Fitting a nanobody to ribosomal protein eL18

How does a binder grip a surface where hydrophobic side chains lie among lysines, glutamates and exposed backbone? It must cover the greasy parts while replacing the hydrogen bonds that polar groups lose when water leaves. This is the problem a nanobody faces on large ribosomal subunit protein eL18. Every structure and outcome here is a computed view of the interface, not a laboratory measurement.

Target: MTNQVVIRMAKDLKSASAKNDAPIWAKLAEYALKPSIARRDINLNKIAKLTKENDTVVFPGKVLGTGNVPHKITLCSFSISNSAATKIIENGGKLISYSELIEQNPTGKGVVLLG

Starting nanobody: EVQLVESGGGLVQPGGSLTLSCAASGFTFSREQMAWYRQAPGKKRELVAGITSDGLPVYADSVKGRFTISRDNAKNSVYLQMNSLRAEDTAVYYCAAIVYSRGGRYADVYWGQGTLVTVSS

Here is the predicted structure of the unmutated complex.
């Protein structure tokens, strides 16, 4: 056990997966528990290539501020740089926590899991 | 119905301070991202500051260190404390709510009417 926050998150995600019959949350919990998760990162240019206007996007790692996502997305990630957060919000996008996302979209239908 | 009502704008001298307020209704305020944008005559609307539902603030480079965004979930309100005001801060300031839509698919942006801030000696 390296981090109580990560353990709590993984437990919450597994519970949400079982409660809502939603495999996406179990898969995200698996990523959260992997030893190398702190080294996963993605920049905004790659997010832009993999997403479209109005996507709800989950990335199991850190989002870095290189580039831009010129279309509006809702983004859930394990962490995000200040510059990336600013750019997402500048384009009308939203940063959302995993618990807020589960509450708003319990089955995860339509959610784009990157990674 | 989402409603956002800004207040606190006015005329202020360079170097002065002003606090903007935005009262929100029609959505679950504590769950949603709020922001302040501004638009000067002849310019595009630009982000000034944003704040997530759990209180993480972001700022445009032009206002870092001078402006502070905050929220009070008990009062359904978001605030912008503006210090060390400059002539280039003159603009109409808009409160925005970035509300995750029903069905959980995407966020929509809702706008207030705006409040004018004029920085002039």
């Amino acid at each position: 056990m390296t981090n109580q926050v990560v353990i709590r998150m993984a437990k919450d995600l597994k519970s949400a997966s079982a409660k809502n019959d939603a495999p996406i949350w179990a898969k995200l919990a698996e990523y959260a528990l992997k030893p190398s998760i702190a080294r996963r990162d993605i920049n905004l240019n790659k997010i832009a290539k993999l997403t479209k206007e109005n996507d709800t996007v989950v990335f199991p790692g850190k989002v870095l501020g290189t580039g831009n996502v010129p279309h509006k997305i809702t983004l859930c990630s394990f962490s995000i740089s200040n510059s990336a957060a600013t750019k997402i919000i500048e384009n009308g996008g939203k940063l959302i926590s995993y618990s807020e996302l589960i509450e708003q979209n319990p089955t995860g239908k339509g959610v784009v899991l990157l990674g | 119905e989402v409603q956002l009502v800004e207040s606190g704008g006015g005329l202020v001298q360079p170097g002065g301070s002003l606090t903007l307020s935005c009262a929100a209704s029609g959505f679950t305020f504590s769950r949603e991202q709020m922001a302040w944008y501004r638009q000067a005559p002849g310019k595009k609307r630009e982000l000034v500051a944003g704040i997530t539902s759990d209180g993480l603030p972001v700022y445009a480079d032009s206002v870092k260190g001078r402006f502070t965004i905050s929220r009070d979930n008990a009062k359904n309100s978001v605030y912008l404390q503006m210090n060390s005001l400059r002539a280039e801060d003159t603009a109409v300031y808009y409160c925005a709510a970035i509300v995750y839509s029903r069905g959980g698919r995407y966020a929509d942006v809702y706008w207030g009417q705006g409040t004018l801030v004029t920085v002039s000696s």

Numbering runs sequentially along each chain, without an antibody scheme.

The binder's Gly104, in CDR3, has no lasting contact with the target. What is the net effect of Gly104His? A predicted gain in binding, making this the best design so far. The histidine finds no steady partner either, so the contacts do not explain the gain.

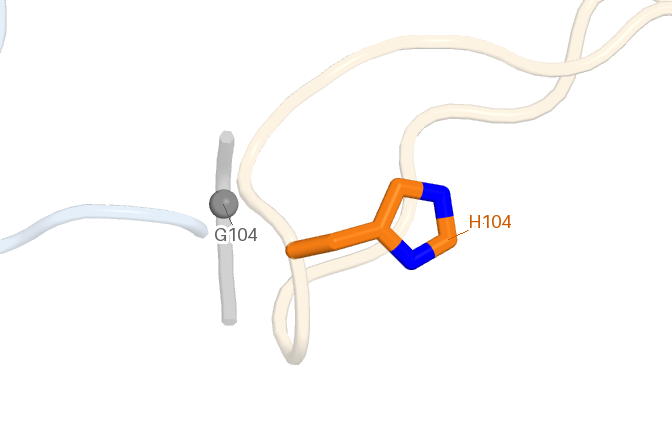
Gly104His, with the old binder overlaid on the new pose, the old side chain gray and the new orange; target residues, blue in close-ups, are too distant to appear. These views use one predicted model apiece and draw its polar contacts as dashes; the description keeps to bonds found in a majority of the models.

Gln33 in CDR1 rests against target Ile89 and Lys94 and hydrogen-bonds to the backbone of Gly93 and Leu95, while Tyr106 in CDR3 lies against target Asn54. What is the verdict on Gln33Asn+Tyr106Gly? Strongly detrimental, by prediction. The binder has no reliable placement, and this pair alone cannot apportion the blame.

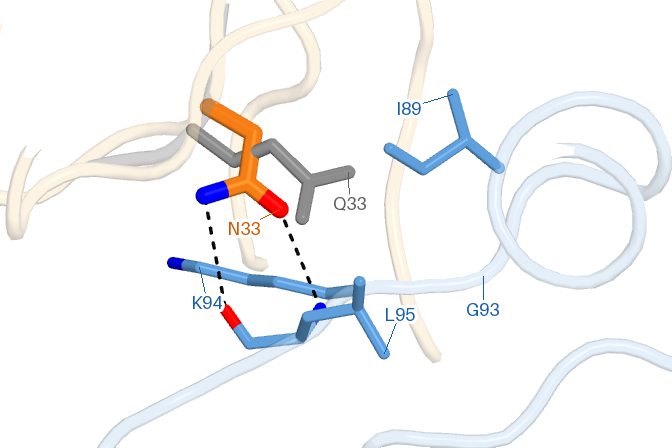
Gln33Asn with target Ile89, Gly93, Lys94 and Leu95.

Does Tyr106Gly alone, removing the ring beside target Asn54, leave binding increased, decreased or unchanged? Predicted binding decreases. Glycine only grazes target Asn54 and Thr74, and binder Arg105 loses its contacts with target Thr56 and Lys109. A ring here probably steadies the loop.

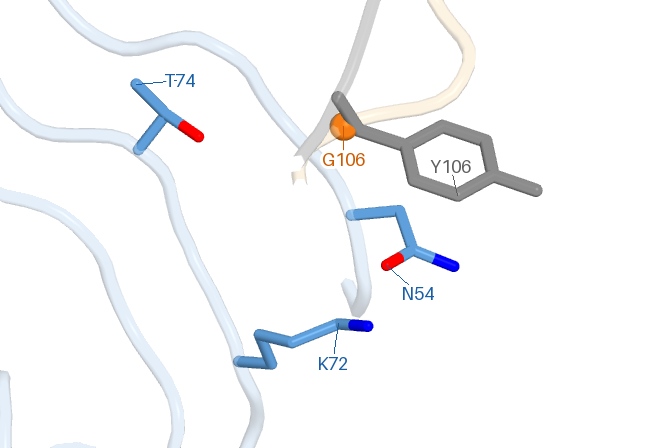
Tyr106Gly with target Asn54, Lys72 and Thr74.

Val109 in CDR3 sits against target Gly92. Would Val109Met hurt binding? No, the prediction shows no real effect, and valine stays. Methionine merely brushes Gly92, suggesting that a close fit here matters little.

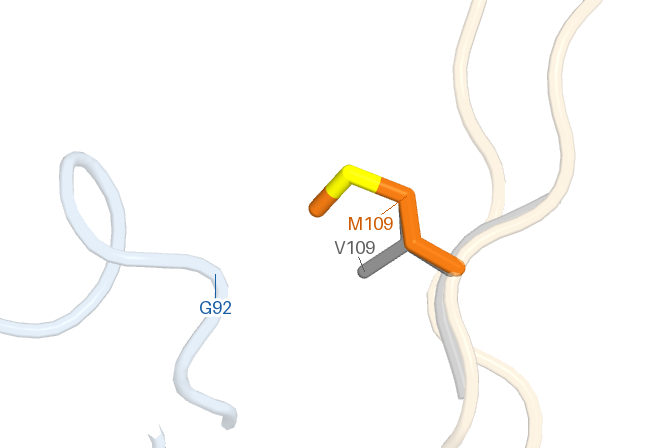
Val109Met with target Gly92.

Thr52 in CDR2 leans on target Leu95. Is Thr52Phe at least as good as the best design so far? No, it is predicted to fall far short. No dependable bound arrangement emerges, perhaps because the ring cannot fit where threonine does.

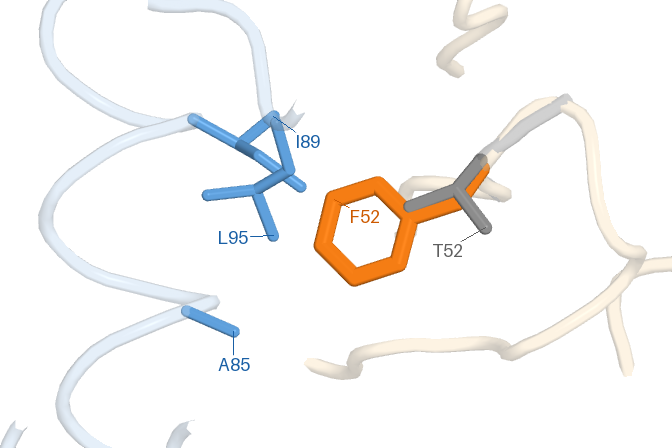
Thr52Phe overlaid on the earlier design's pose, with target Ala85, Ile89 and Leu95.

What is the net effect of Thr52Asn, at that same contact with target Leu95? A large predicted loss. Asparagine scarcely reaches Leu95, binder Val58 leaves target Ile89, and binder Tyr100 loses a hydrogen bond to target Thr56. With both a bulky and a more polar replacement faring badly, the site seems to need threonine's compact, branched shape.

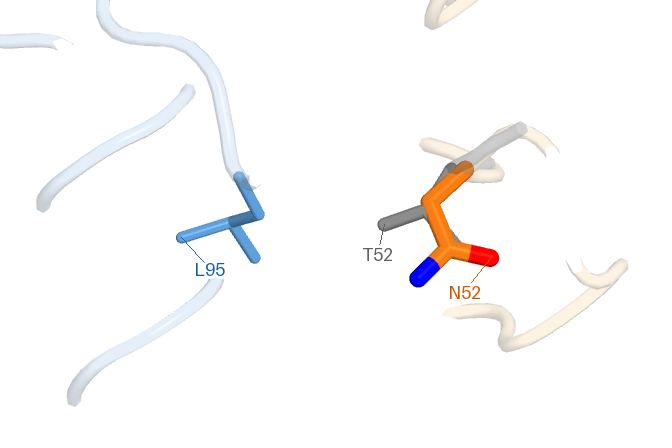
Thr52Asn with target Leu95.

Arg31 in CDR1 lies against target Glu103 and forms a salt bridge with it. The verdict on Arg31Asn? Neutral in the prediction, so arginine stays. Asparagine makes only glancing contact with target Lys94, Glu100, Glu103 and Gln104. The bridge may be worth little, as often happens when water competes for the charges.

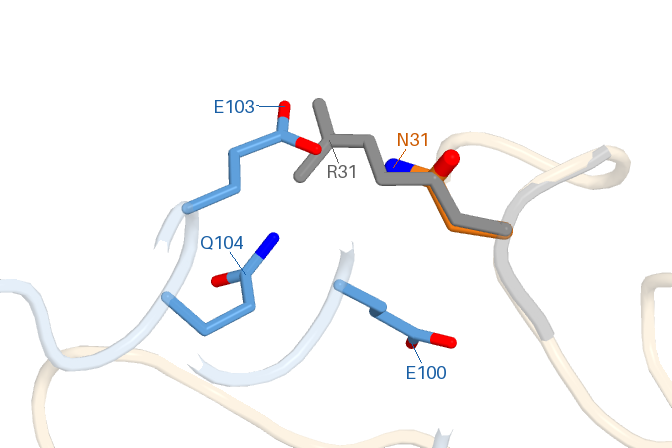
Arg31Asn with target Glu100, Glu103 and Gln104.

Pro57 in CDR2 just brushes target Asn82. Does Pro57Thr raise binding, lower it or leave it alone? It raises predicted binding and is carried forward. The backbone of Thr57 now hydrogen-bonds to Asn82. Replacing proline frees an amide NH and relaxes the chain, either of which could allow that bond.

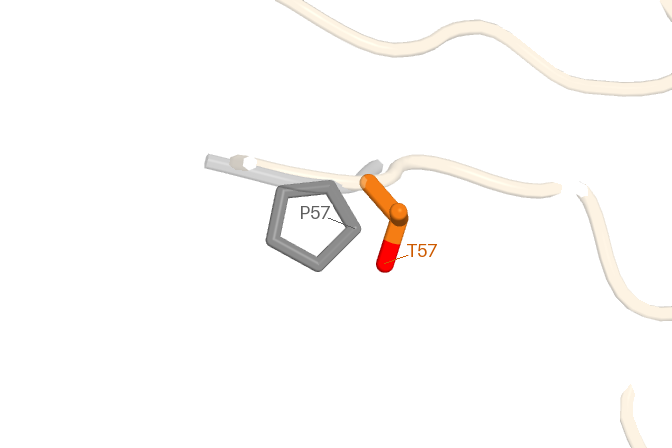
Pro57Thr, with no target residue near enough to draw.

In CDR3, Tyr100 nestles among target Thr74, Lys94, Ile96 and Gln104, and Tyr106 meets target Asn54. Would Tyr100Gln+Tyr106His hurt? Yes, it is predicted to hurt badly. His106 keeps its contact, but Gln100 only skims Lys94 and Gln104, and binder Arg31, Thr57 and Arg102 lose hydrogen bonds. Binder Asp108 gains a salt bridge to target Lys72, while binder Asp54 nears the like charge of target Glu100. Lost aromatic packing is a plausible cause, though the pair does not isolate it.

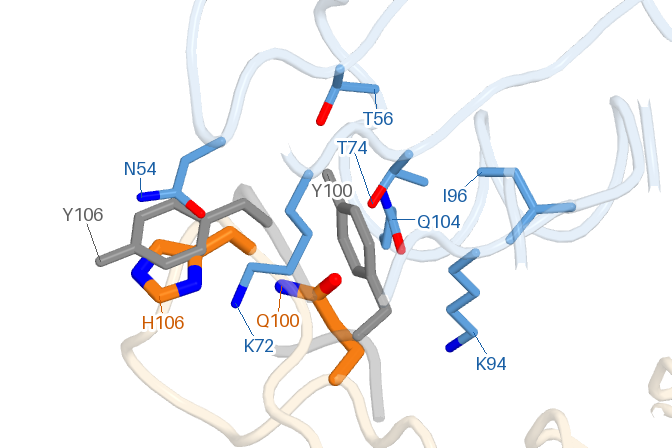
Tyr100Gln+Tyr106His with target residues including Asn54, Thr74, Lys94, Ile96 and Gln104.

Also in CDR3, Ile98 presses on target Lys94, while Val99 has no steady partner. Does Ile98Thr+Val99Ile clear the bar set by the best design so far? Yes, it is predicted to surpass it, and both substitutions are kept. Thr98 holds the packing and adds a backbone hydrogen bond to Lys94, while Ile99 stays out of contact. Binder Asp108 gains a salt bridge to target Lys72, though binder Arg31 loses its backbone bond to Lys94. The loop may sit better, but neither substitution can claim the credit alone.

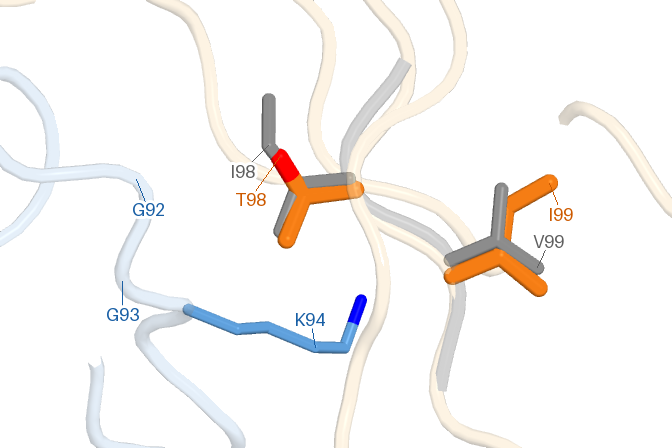
Ile98Thr+Val99Ile with target Gly92, Gly93 and Lys94.

Val58 in CDR2 covers Ala85, Thr86 and Ile89 on a target helix. What does Val58Thr do on balance? No net effect is predicted, and valine stays. Threonine keeps Ala85 and hydrogen-bonds to target Asn82 and Thr86, and framework residues gain contacts. However, its packing on Ile89 goes, as do the backbone bonds from binder Thr57 and Thr98. Gains and losses appear to cancel.

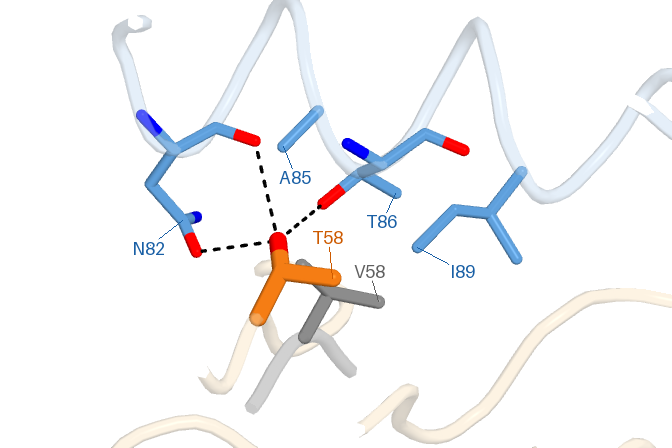
Val58Thr with target Asn82, Ala85, Thr86 and Ile89.

Binder Thr57 bonds through its backbone to target Asn82. How should we judge Thr57Ser? As neutral, by prediction, so threonine remains. Serine preserves the bond, although binder Val58 slips off target Ile89. This fits the idea that the backbone matters most at position 57.

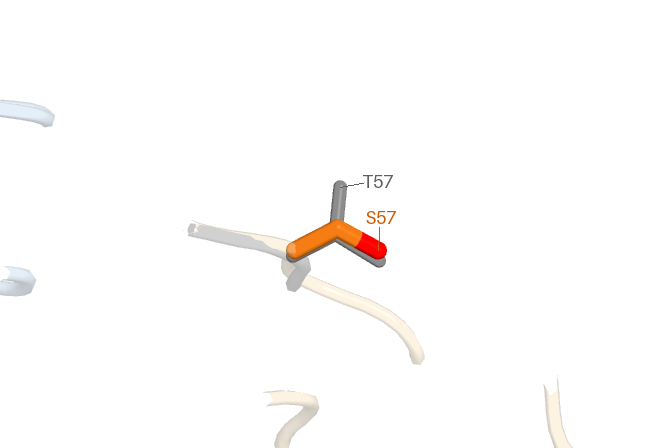
Thr57Ser, with no target residue close enough to show.

Return to binder Tyr106, resting on target Asn54. With Tyr106His alone, is binding stronger, weaker or unchanged? It is computed to be about unchanged, and tyrosine stays. Histidine also rests on Asn54, so either ring seems to serve. That points to Tyr100Gln as the likely source of the earlier pair's loss.

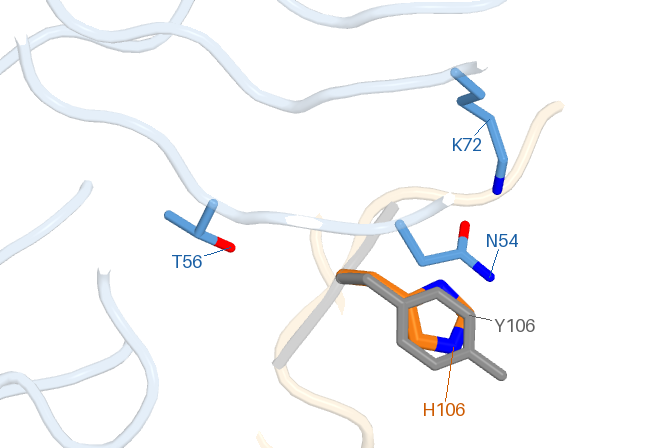
Tyr106His with target Asn54, Thr56 and Lys72.

Arg102 in CDR3 hydrogen-bonds to the backbone of target Glu103 and Gln104 and lies along Gln104. Would Arg102Ala weaken the grip? No, little effect is expected, and arginine is retained. Alanine keeps the Gln104 packing without the hydrogen bonds, which therefore look dispensable.

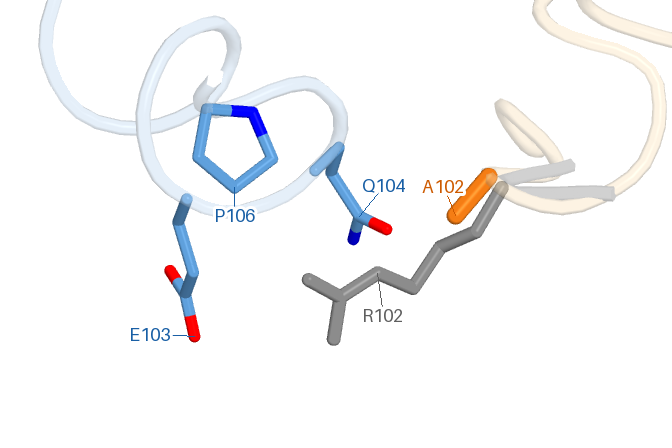
Arg102Ala with target Glu103, Gln104 and Pro106.

Binder Gln33 bonds to the backbone of target Gly93 and Leu95, and binder Tyr100 covers the patch around target Ile96. Does Gln33Phe+Tyr100Ile measure up to the best design so far? No, its predicted binding falls far below. No trustworthy placement is found. Phenylalanine lacks glutamine's amide and isoleucine lacks tyrosine's broad face, so either or both could be responsible.

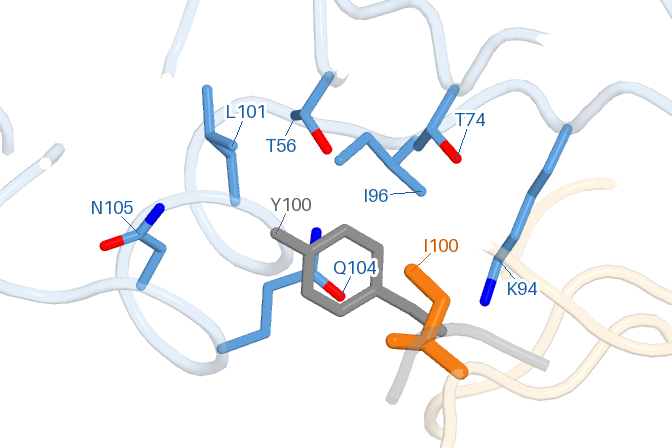
Tyr100Ile with target residues including Thr74, Lys94, Ile96 and Gln104.

What is the net result of Gln33Asn alone, shortening the side chain that reaches target Ile89, Gly93, Lys94 and Leu95? A predicted loss in binding. Asparagine keeps only the hydrogen bond to the Leu95 backbone, so glutamine's extra methylene probably supplies the necessary reach.

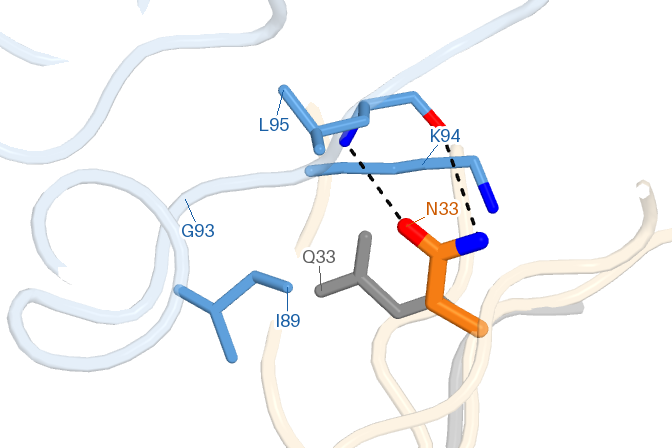
Gln33Asn with target Ile89, Gly93, Lys94 and Leu95.

The best design overall carries Pro57Thr+Ile98Thr+Val99Ile+Gly104His and is predicted to bind far better than the start, with a confidently modelled interface.

Its sequence: EVQLVESGGGLVQPGGSLTLSCAASGFTFSREQMAWYRQAPGKKRELVAGITSDGLTVYADSVKGRFTISRDNAKNSVYLQMNSLRAEDTAVYYCAATIYSRGHRYADVYWGQGTLVTVSS

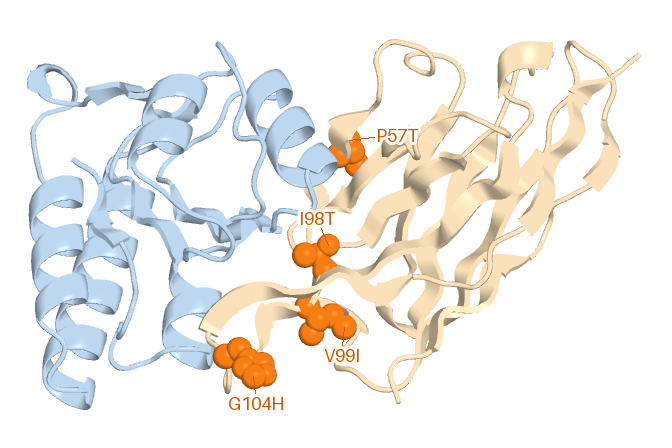
The whole final complex, with the target pale blue, the binder pale orange and side chains that differ from the start as orange spheres.

What, then, does this target want? The predictions favor a binder built around the target's Lys94 to Ile96 strand and nearby Ile89: glutamine at binder position 33 to reach the backbone, compact threonine at 52 against Leu95, and probably tyrosine at 100. In support, they favor a ring at 106, threonine or serine at 57, the Thr98 and Ile99 pair, and, for no evident reason, histidine at 104. Positions 31, 58, 102 and 109 tolerate the substitutions tried. The things to avoid are a shorter amide at 33, a bulky ring or an amide at 52, proline at 57 and glycine at 106.